Engineer: How does a helical minibinder hold on to a surface where leucines and valines lie among lysines and arginines? That is the problem posed by this site on a bacterial abasic site processing protein.

The target sequence is: MCGAVSIQYDPALREELIKFLSEDEIKKFERNGEIVFAYWDKRPLLPIRQGNTIRILDWGNRDDKVPLPKTGWARLESLLAKKWERLKPKVVLIPAQRGCEKKVWFDLDKDIKAVLIQKDGMERVYMITEAATPEFKALTGHDRMPRLTDQYQKEQVKK

The starting binder is: HMSRGERERERERERERAKRLYPRFKAEYERLQVELARLEAASAKADGSTPAEQAAFLRILDIEERLVYLEELRAQAQ

Predicted complex (target, then binder):
């Protein structure tokens, strides 16, 4: 499972970031030029594409008292078996430049597919996973990988 | 690394590109919205057990992915 992603820091994101992060956290990311989102953060978050900008939403659920799947990931096989049907999942895209699995960081040139769940005023994003390719398993040692778009990030809306 | 002026020029180039391109893709955007609505209605009546039903669900996911990018292009063209 992919437990962290990163995006390039862009000053245009500051208005969205201040809703969730302290000034010190934002300054750290600004200095690094890269914003890291980890499922094991105190408040796990994910960036998604929305129009021509990025929106930041809660990453999954870790709280037994919240009536949503207690995970950060949606298996493609579970979505196909309609196990998420009643939650009415909608596809959203995570524009990550890097992902991390078992402390192995890897570059991404395609978006990660995820599902947005909207229920009872909550909005939660779950990364879609699928069976790892042999190449990804060799790189990370994990049987699962994030499901990626077919289209490259630099070639959006080409066909 | 990029100055304020460089960011503004880049955004203007993106907007001008989007204004030229979005009309080419507007019909696709509208067709996909109609197809999505039909597939979602059909999917609500299905239990997901057949290959055809699973292929229809995968098509829904592909359409939603494409719509994310077309919505971006539409927003950039404004």
């Amino acid at each position: 499972m992919c437990g962290a992603v990163s995006i390039q820091y862009d000053p245009a994101l500051r208005e969205e970031l201040i809703k969730f992060l302290s000034e010190d956290e934002i300054k750290k990311f600004e200095r690094n030029g890269e914003i890291v989102f980890a499922y094991w953060d105190k408040r796990p978050l994910l960036p998604i594409r929305q129009g021509n900008t990025i929106r930041i939403l809660d990453w999954g659920n870790r709280d037994d008292k919240v009536p949503l799947p207690k995970t950060g990931w949606a298996r493609l096989e579970s979505l196909l078996a309609k196990k998420w049907e009643r939650l009415k999942p909608k596809v959203v895209l995570i524009p990550a430049q890097r992902g991390c699995e078992k402390k192995v960081w890897f570059d991404l040139d395609k978006d990660i597919k995820a599902v947005l769940i909207q229920k009872d005023g909550m909005e939660r994003v779950y990364m879609i996973t699928e069976a790892a390719t042999p190449e990804f398993k060799a790189l990370t040692g994990h049987d699962r990988m994030p499901r990626l778009t077919d289209q490259y990030q630099k070639e959006q809306v080409k066909k | 690394h990029m100055s304020r002026g460089e960011r503004e020029r880049e955004r203007e180039r993106e907007r001008e590109r989007a204004k030229r391109l979005y009309p080419r893709f507007k019909a696709e955007y509208e067709r996909l919205q109609v197809e999505l609505a039909r597939l979602e209605a059909a999917s609500a009546k299905a239990d997901g057990s057949t290959p055809a039903e699973q292929a229809a669900f995968l098509r829904i996911l592909d359409i939603e992915e494409r719509l994310v990018y077309l919505e971006e292009l539409r927003a950039q063209a404004q």

Analyst: It has to cover the greasy side chains while accommodating the charges beside them. All structures and outcomes here are computational estimates, and none has been measured. Each step mutates the reference, meaning the best binder so far.

Engineer: Start with p.Val68Pro. Val68, in the binder's second helix, rests against the target's Arg49 and Leu93.

Analyst: The variant ranks far lower, and no reliable pose emerges. Proline lacks the backbone NH that a helix needs, so it probably distorts the main binding helix.

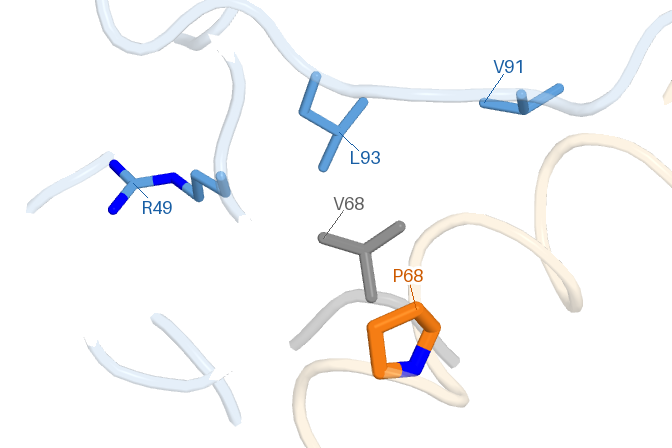
The p.Val68Pro variant is laid onto the earlier pose near Arg49, Val91 and Leu93, with the old side chain gray, the new one orange and target residues blue. In every panel, a dashed line is a polar contact in that particular model; some don't hold up in repeat predictions, and the text doesn't count them.

Engineer: What about p.Glu65Ile with p.Leu73Ile, in the same helix? Glu65 touches target Leu93 and Thr149, forms a salt bridge with Lys113 and hydrogen-bonds to the Asp150 backbone. Leu73 meets target Val157.

Analyst: Together they are expected to hurt badly, and the docking becomes uncertain. Isoleucine cannot replace those polar bonds and suits helices less well than leucine, but either mutation could be responsible.

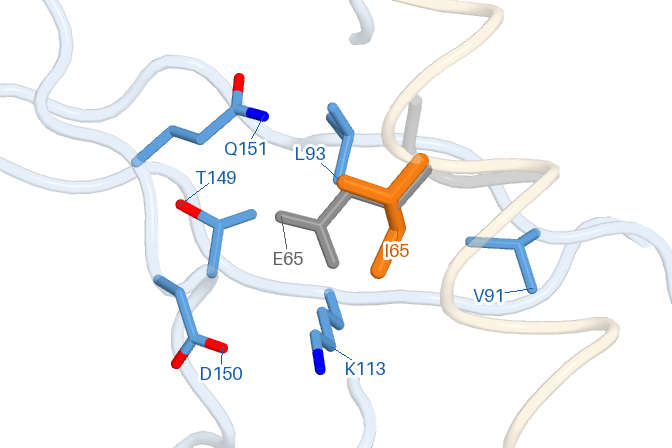
Here p.Glu65Ile appears with target Leu93, Lys113, Thr149 and Asp150.

Engineer: Take p.Glu72Arg and p.Gln76Met, further along. Glu72 pairs with target Arg49 and lies against Gly51 and Asn52, while Gln76 only grazes Asn52.

Analyst: That pair ranks much lower, without a dependable placement. Arginine facing target Arg49 plausibly turns attraction into repulsion, though methionine's share is unknown.

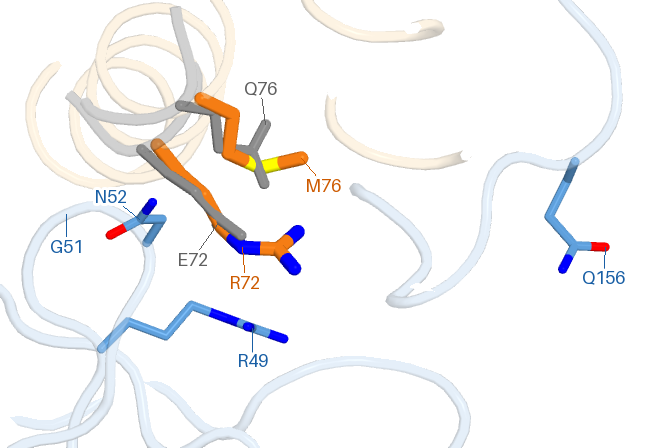
Target Arg49, Gly51 and Asn52 are drawn around p.Glu72Arg and p.Gln76Met.

Engineer: And p.Glu64Lys with p.Glu65Gln? Glu64 contacts target Lys90 and Val91, with a salt bridge to the first and a hydrogen bond to the backbone of the second. Glu65 pairs with target Lys113.

Analyst: The combination is predicted to be very harmful, leaving no trustworthy pose. Removing both acids opposite target lysines may be more than this arrangement tolerates.

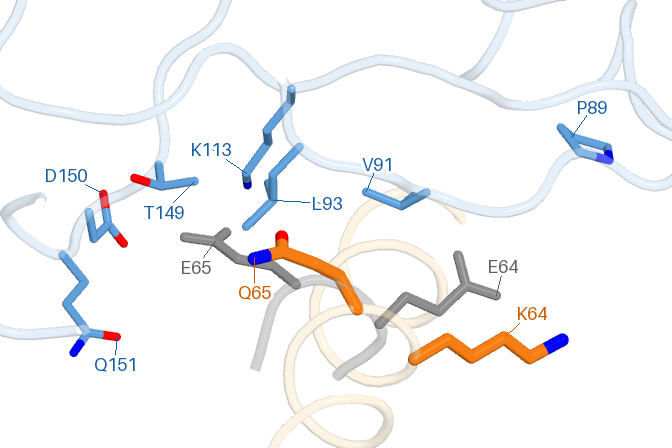
The mutations p.Glu64Lys and p.Glu65Gln are shown with target Val91, Leu93 and Lys113.

Engineer: Suppose we use p.Glu64Asp and p.Val68Tyr, changing the residues that meet target Lys90 and Val91, and Arg49 and Leu93, respectively.

Analyst: This ranks far lower, with no convincing complex. Aspartate may fall short of glutamate's partners, or tyrosine may crowd the space valine fills.

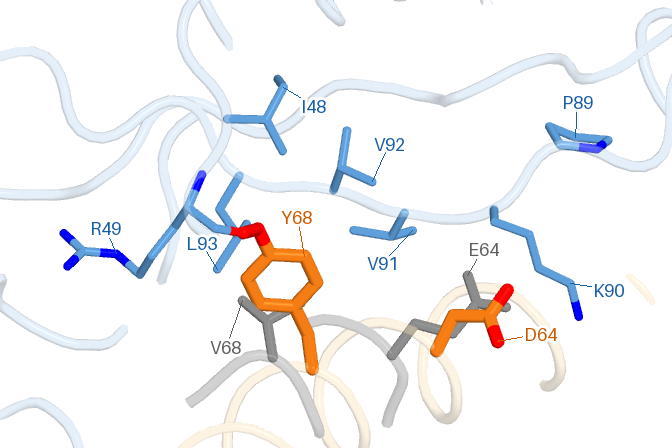
Target Arg49, Lys90, Val91 and Leu93 accompany p.Glu64Asp and p.Val68Tyr.

Engineer: How about p.Phe25Leu with p.Tyr69Glu? Phe25, in the first helix, touches target Val157. Tyr69, in the second, lies against target Leu93, Gln151 and Gln156 and hydrogen-bonds to Asp111.

Analyst: They are expected to hurt severely, and the binder finds no settled position. Two aromatic rings go at once, and glutamate might also repel target Asp111.

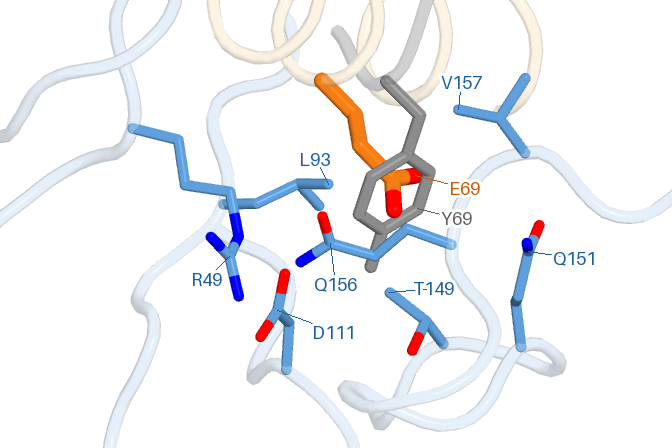
The variant carrying p.Tyr69Glu is laid onto the earlier pose beside target Leu93, Asp111, Gln151 and Gln156.

Engineer: What does p.Tyr69Leu do alone, replacing that same ring and hydroxyl?

Analyst: It ranks lower. Leu69 keeps only target Leu93, and the binder's Glu65, Val68 and Leu73 lose some packing too. Tyrosine's reach and polar tip seem to matter here. The starting design remains the reference.

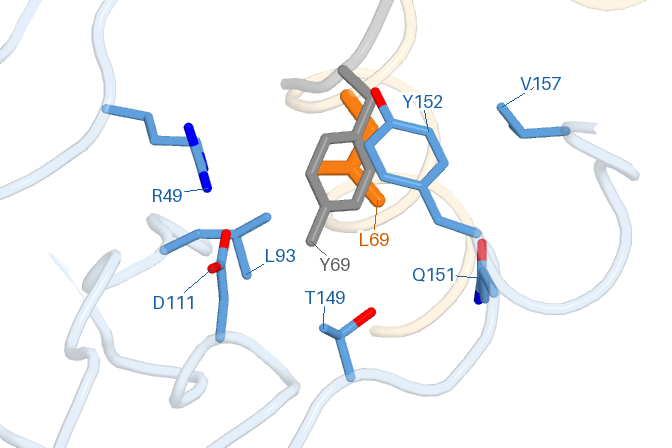
This view shows p.Tyr69Leu with target Leu93, Asp111 and Gln151.

Engineer: Consider p.Ala27Arg with p.Glu65Phe. Ala27, in the first helix, has no steady partner, and Glu65 still holds target Lys113 and the Asp150 backbone.

Analyst: This variant ranks higher and becomes the reference. Phe65 nestles against target Val91, Leu93, Lys113 and Ile128, while Arg27 makes no lasting contact. The pose shifts: binder Asp62 gains a salt bridge to target Arg147, and binder Ser43 and Ala46 lose backbone hydrogen bonds to target Lys82. Burying the ring probably outweighs the lost polar bonds, although this step doesn't separate the mutations.

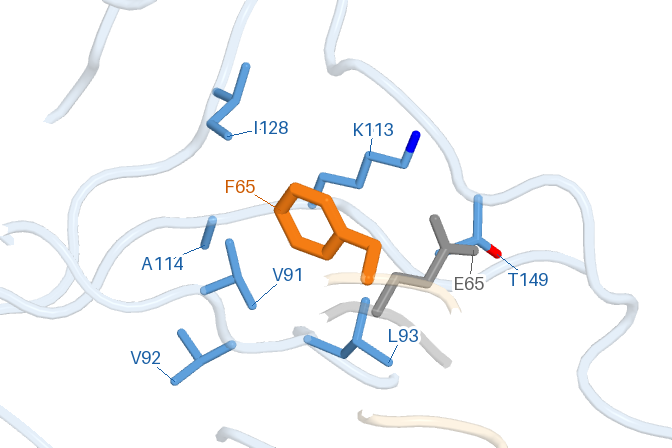
Target Val91, Leu93, Lys113 and Ile128 surround p.Glu65Phe.

Engineer: From there, try p.Leu58Glu and p.Phe65Glu. Leu58, in the second helix, touches target Leu80, and Phe65 covers the patch you just described.

Analyst: The pair is predicted to be very harmful. The pose moves, Glu65 regains target Lys113, and Glu58 keeps Leu80 while pairing with Arg147, which binder Asp62 loses. These salt bridges apparently cannot repay the lost nonpolar packing.

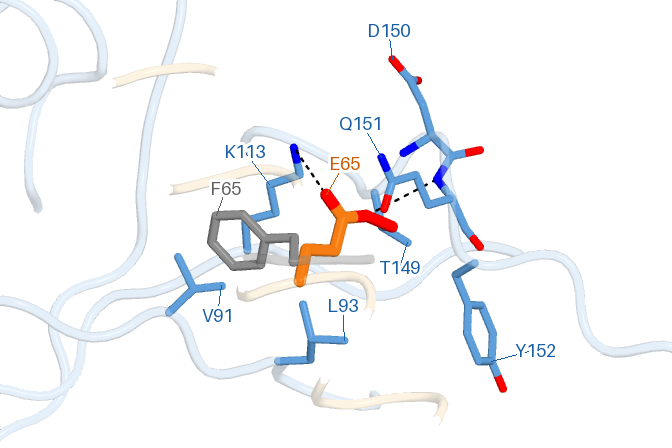
The mutation p.Phe65Glu is shown among target Val91, Leu93, Lys113 and Asp150.

Engineer: What of p.Arg27Ala with p.Phe65Gln? Arg27 has no regular partner, and Phe65 sits on target Val91, Leu93, Lys113 and Ile128.

Analyst: That ranks much lower. The binder docks differently, with Gln65 touching and hydrogen-bonding to target Thr71. Losing the ring is the likelier cause, since it may anchor the pose.

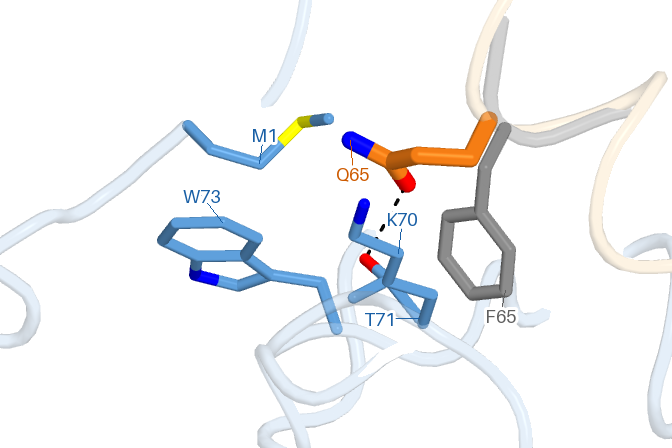
For p.Phe65Gln, the old binder is laid onto the new pose near target Lys70, Thr71 and Trp73.

Engineer: Now p.Glu64Lys by itself. In this reference, Glu64 touches only target Val91.

Analyst: It is expected to help, and is carried forward. Lys64 still lies against Val91, and binder Arg66 loses a hydrogen bond to target Gln151, so the contacts don't explain the gain. Unlike in the earlier pairing with p.Glu65Gln, Phe65 is present and Glu64 has no salt bridge to give up.

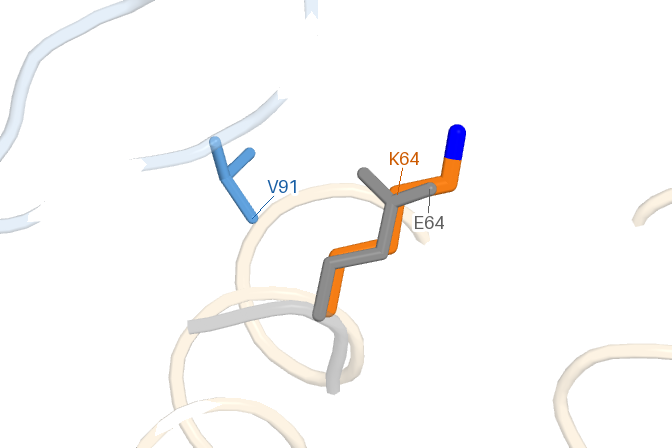
Target Val91 is drawn beside p.Glu64Lys.

Engineer: And p.Asp62Glu? Asp62, in the second helix, forms salt bridges with target Lys113 and Arg147.

Analyst: This is predicted to be harmless, ranking about level, so the reference keeps Asp62. Glu62 retains both partners, whose flexible side chains can presumably adjust to the extra length.

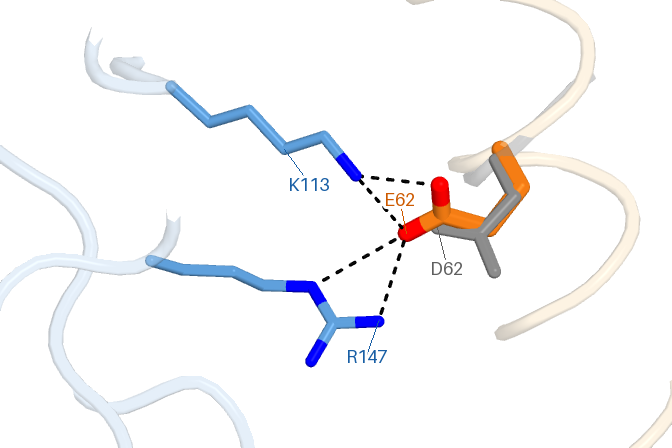
Here p.Asp62Glu appears with target Lys113 and Arg147.

Engineer: Take p.Phe57Ile with p.Glu72Lys. Phe57, early in the second helix, contacts target Leu80 and Lys82. Glu72 now only brushes target Arg49, Gln50 and Gly51.

Analyst: The variant ranks far lower and cannot be placed reliably. Isoleucine may cover less than the ring, and lysine may repel target Arg49, but the effects can't be separated.

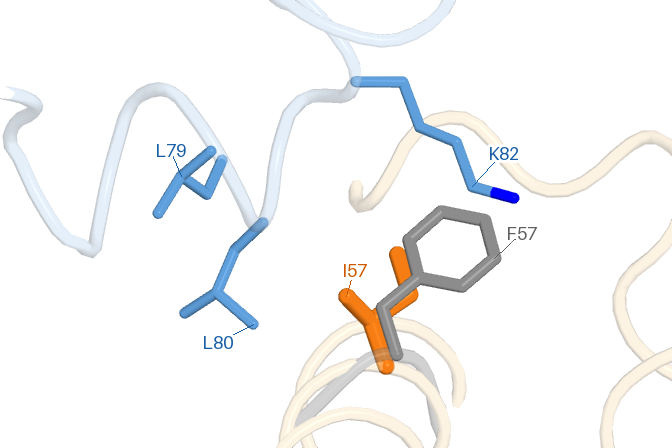
Target Leu79, Leu80 and Lys82 are shown with p.Phe57Ile.

Engineer: What about p.Phe57Tyr and p.Glu72Asn, replacing the same ring on target Leu80 and the same acid near Arg49?

Analyst: Together they are predicted to be helpful, and both enter the reference. Tyr57 adds target Leu79 to Leu80 and Lys82. Asn72 rests on target Arg49 and hydrogen-bonds to the Gly51 backbone. Binder Arg17 also picks up target Tyr152 and Lys154. A retained ring and a short, neutral amide both seem to fit, though neither can take sole credit.

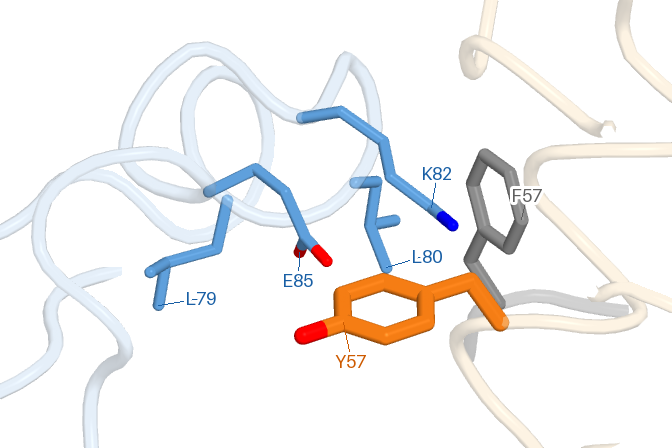
The mutation p.Phe57Tyr is drawn with target Leu79, Leu80, Lys82 and Glu85.

Engineer: What happens with p.Phe65Glu alone? Phe65 now contacts target Val91, Leu93, Lys113, Ala114 and Ile128.

Analyst: It is expected to hurt greatly. Glu65 pairs with target Lys113 and touches Thr149 but leaves the nonpolar patch, and binder Glu10 and Arg17 let go of target Lys154. This isolates position 65, and suggests that covering the patch is worth more than the salt bridge.

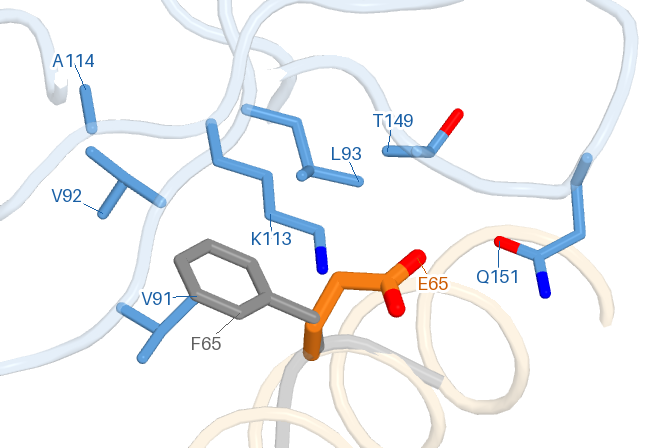
Target Val91, Leu93, Lys113 and Thr149 frame p.Phe65Glu.

Engineer: Consider p.Arg17Phe with p.Phe65Leu. Arg17, in the first helix, hydrogen-bonds to the target's Tyr152 backbone and lies along Lys154 and Glu155. Phe65 is on its patch.

Analyst: These rank much lower. Phe17 finds no steady partner, and binder Glu10 and Arg11 lose salt bridges. Leu65 reaches target Val91, Val92 and Leu93 but misses Lys113, Ala114 and Ile128. Leucine may be too small, though the loss of Arg17 clouds that reading.

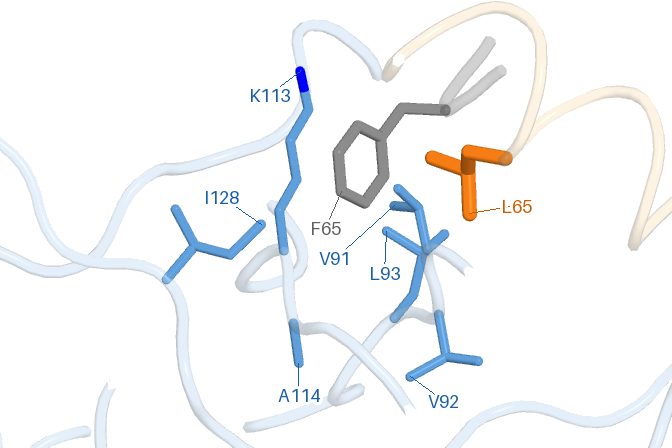
This view shows p.Phe65Leu with target Val91, Val92, Leu93 and Ile128.

Engineer: And p.Phe65Glu with p.Asn72Glu? They replace the ring on target Val91 and Leu93 and the amide bonded to the Gly51 backbone.

Analyst: The pair is predicted to be very harmful, and no credible pose remains. Since p.Phe65Glu alone still docks, Glu72 may add to the damage.

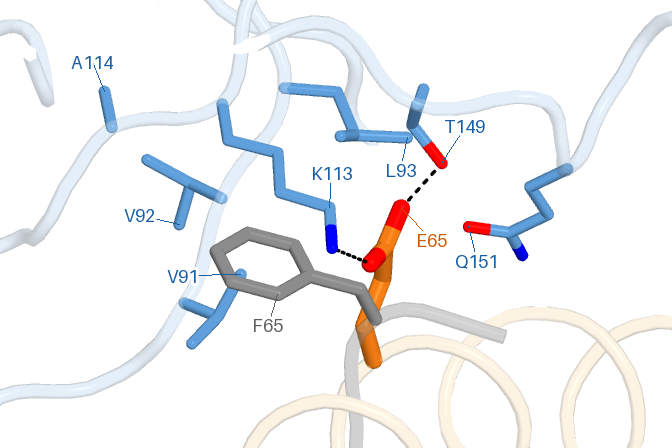
The mutation p.Phe65Glu appears beside target Val91, Leu93, Lys113 and Ala114.

Engineer: Which design comes out best overall?

Analyst: The one carrying p.Ala27Arg, p.Phe57Tyr, p.Glu64Lys, p.Glu65Phe and p.Glu72Asn. It ranks far higher than the start, with a confidently predicted interface.

Its sequence is: HMSRGERERERERERERAKRLYPRFKREYERLQVELARLEAASAKADGSTPAEQAAYLRILDIKFRLVYLENLRAQAQ

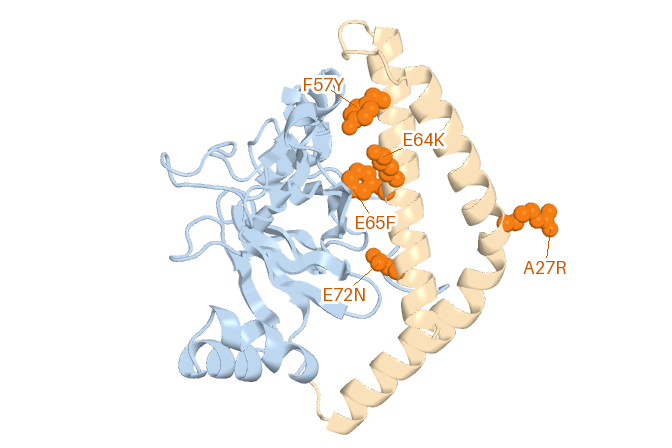
The whole final complex is shown with the target pale blue, the binder pale orange and the side chains that differ from the start as orange spheres.

Engineer: So what does this target want from a binder?

Analyst: The predictions favor an unbroken second helix with phenylalanine at 65, covering the target's strand residues Val91, Leu93, Ala114 and Ile128. That position has the clearest evidence. Around it, they favor tyrosine at 69 toward target Gln151, valine at 68 on Leu93, lysine at 64 beside Val91, and either acid at 62 for Lys113 and Arg147.

Paired mutations give weaker support to an aromatic ring at 57 and leucine at 58 against target Leu80, a small amide at 72 by Gly51, and arginine at 17 reaching the Tyr152 backbone.

The clearest things to avoid are proline at 68, leucine in place of Tyr69, and trading Phe65 for a salt bridge. Positive charge at 72, facing target Arg49, and aliphatic or amide side chains at 65 also look unfavorable, though they appear only alongside other mutations.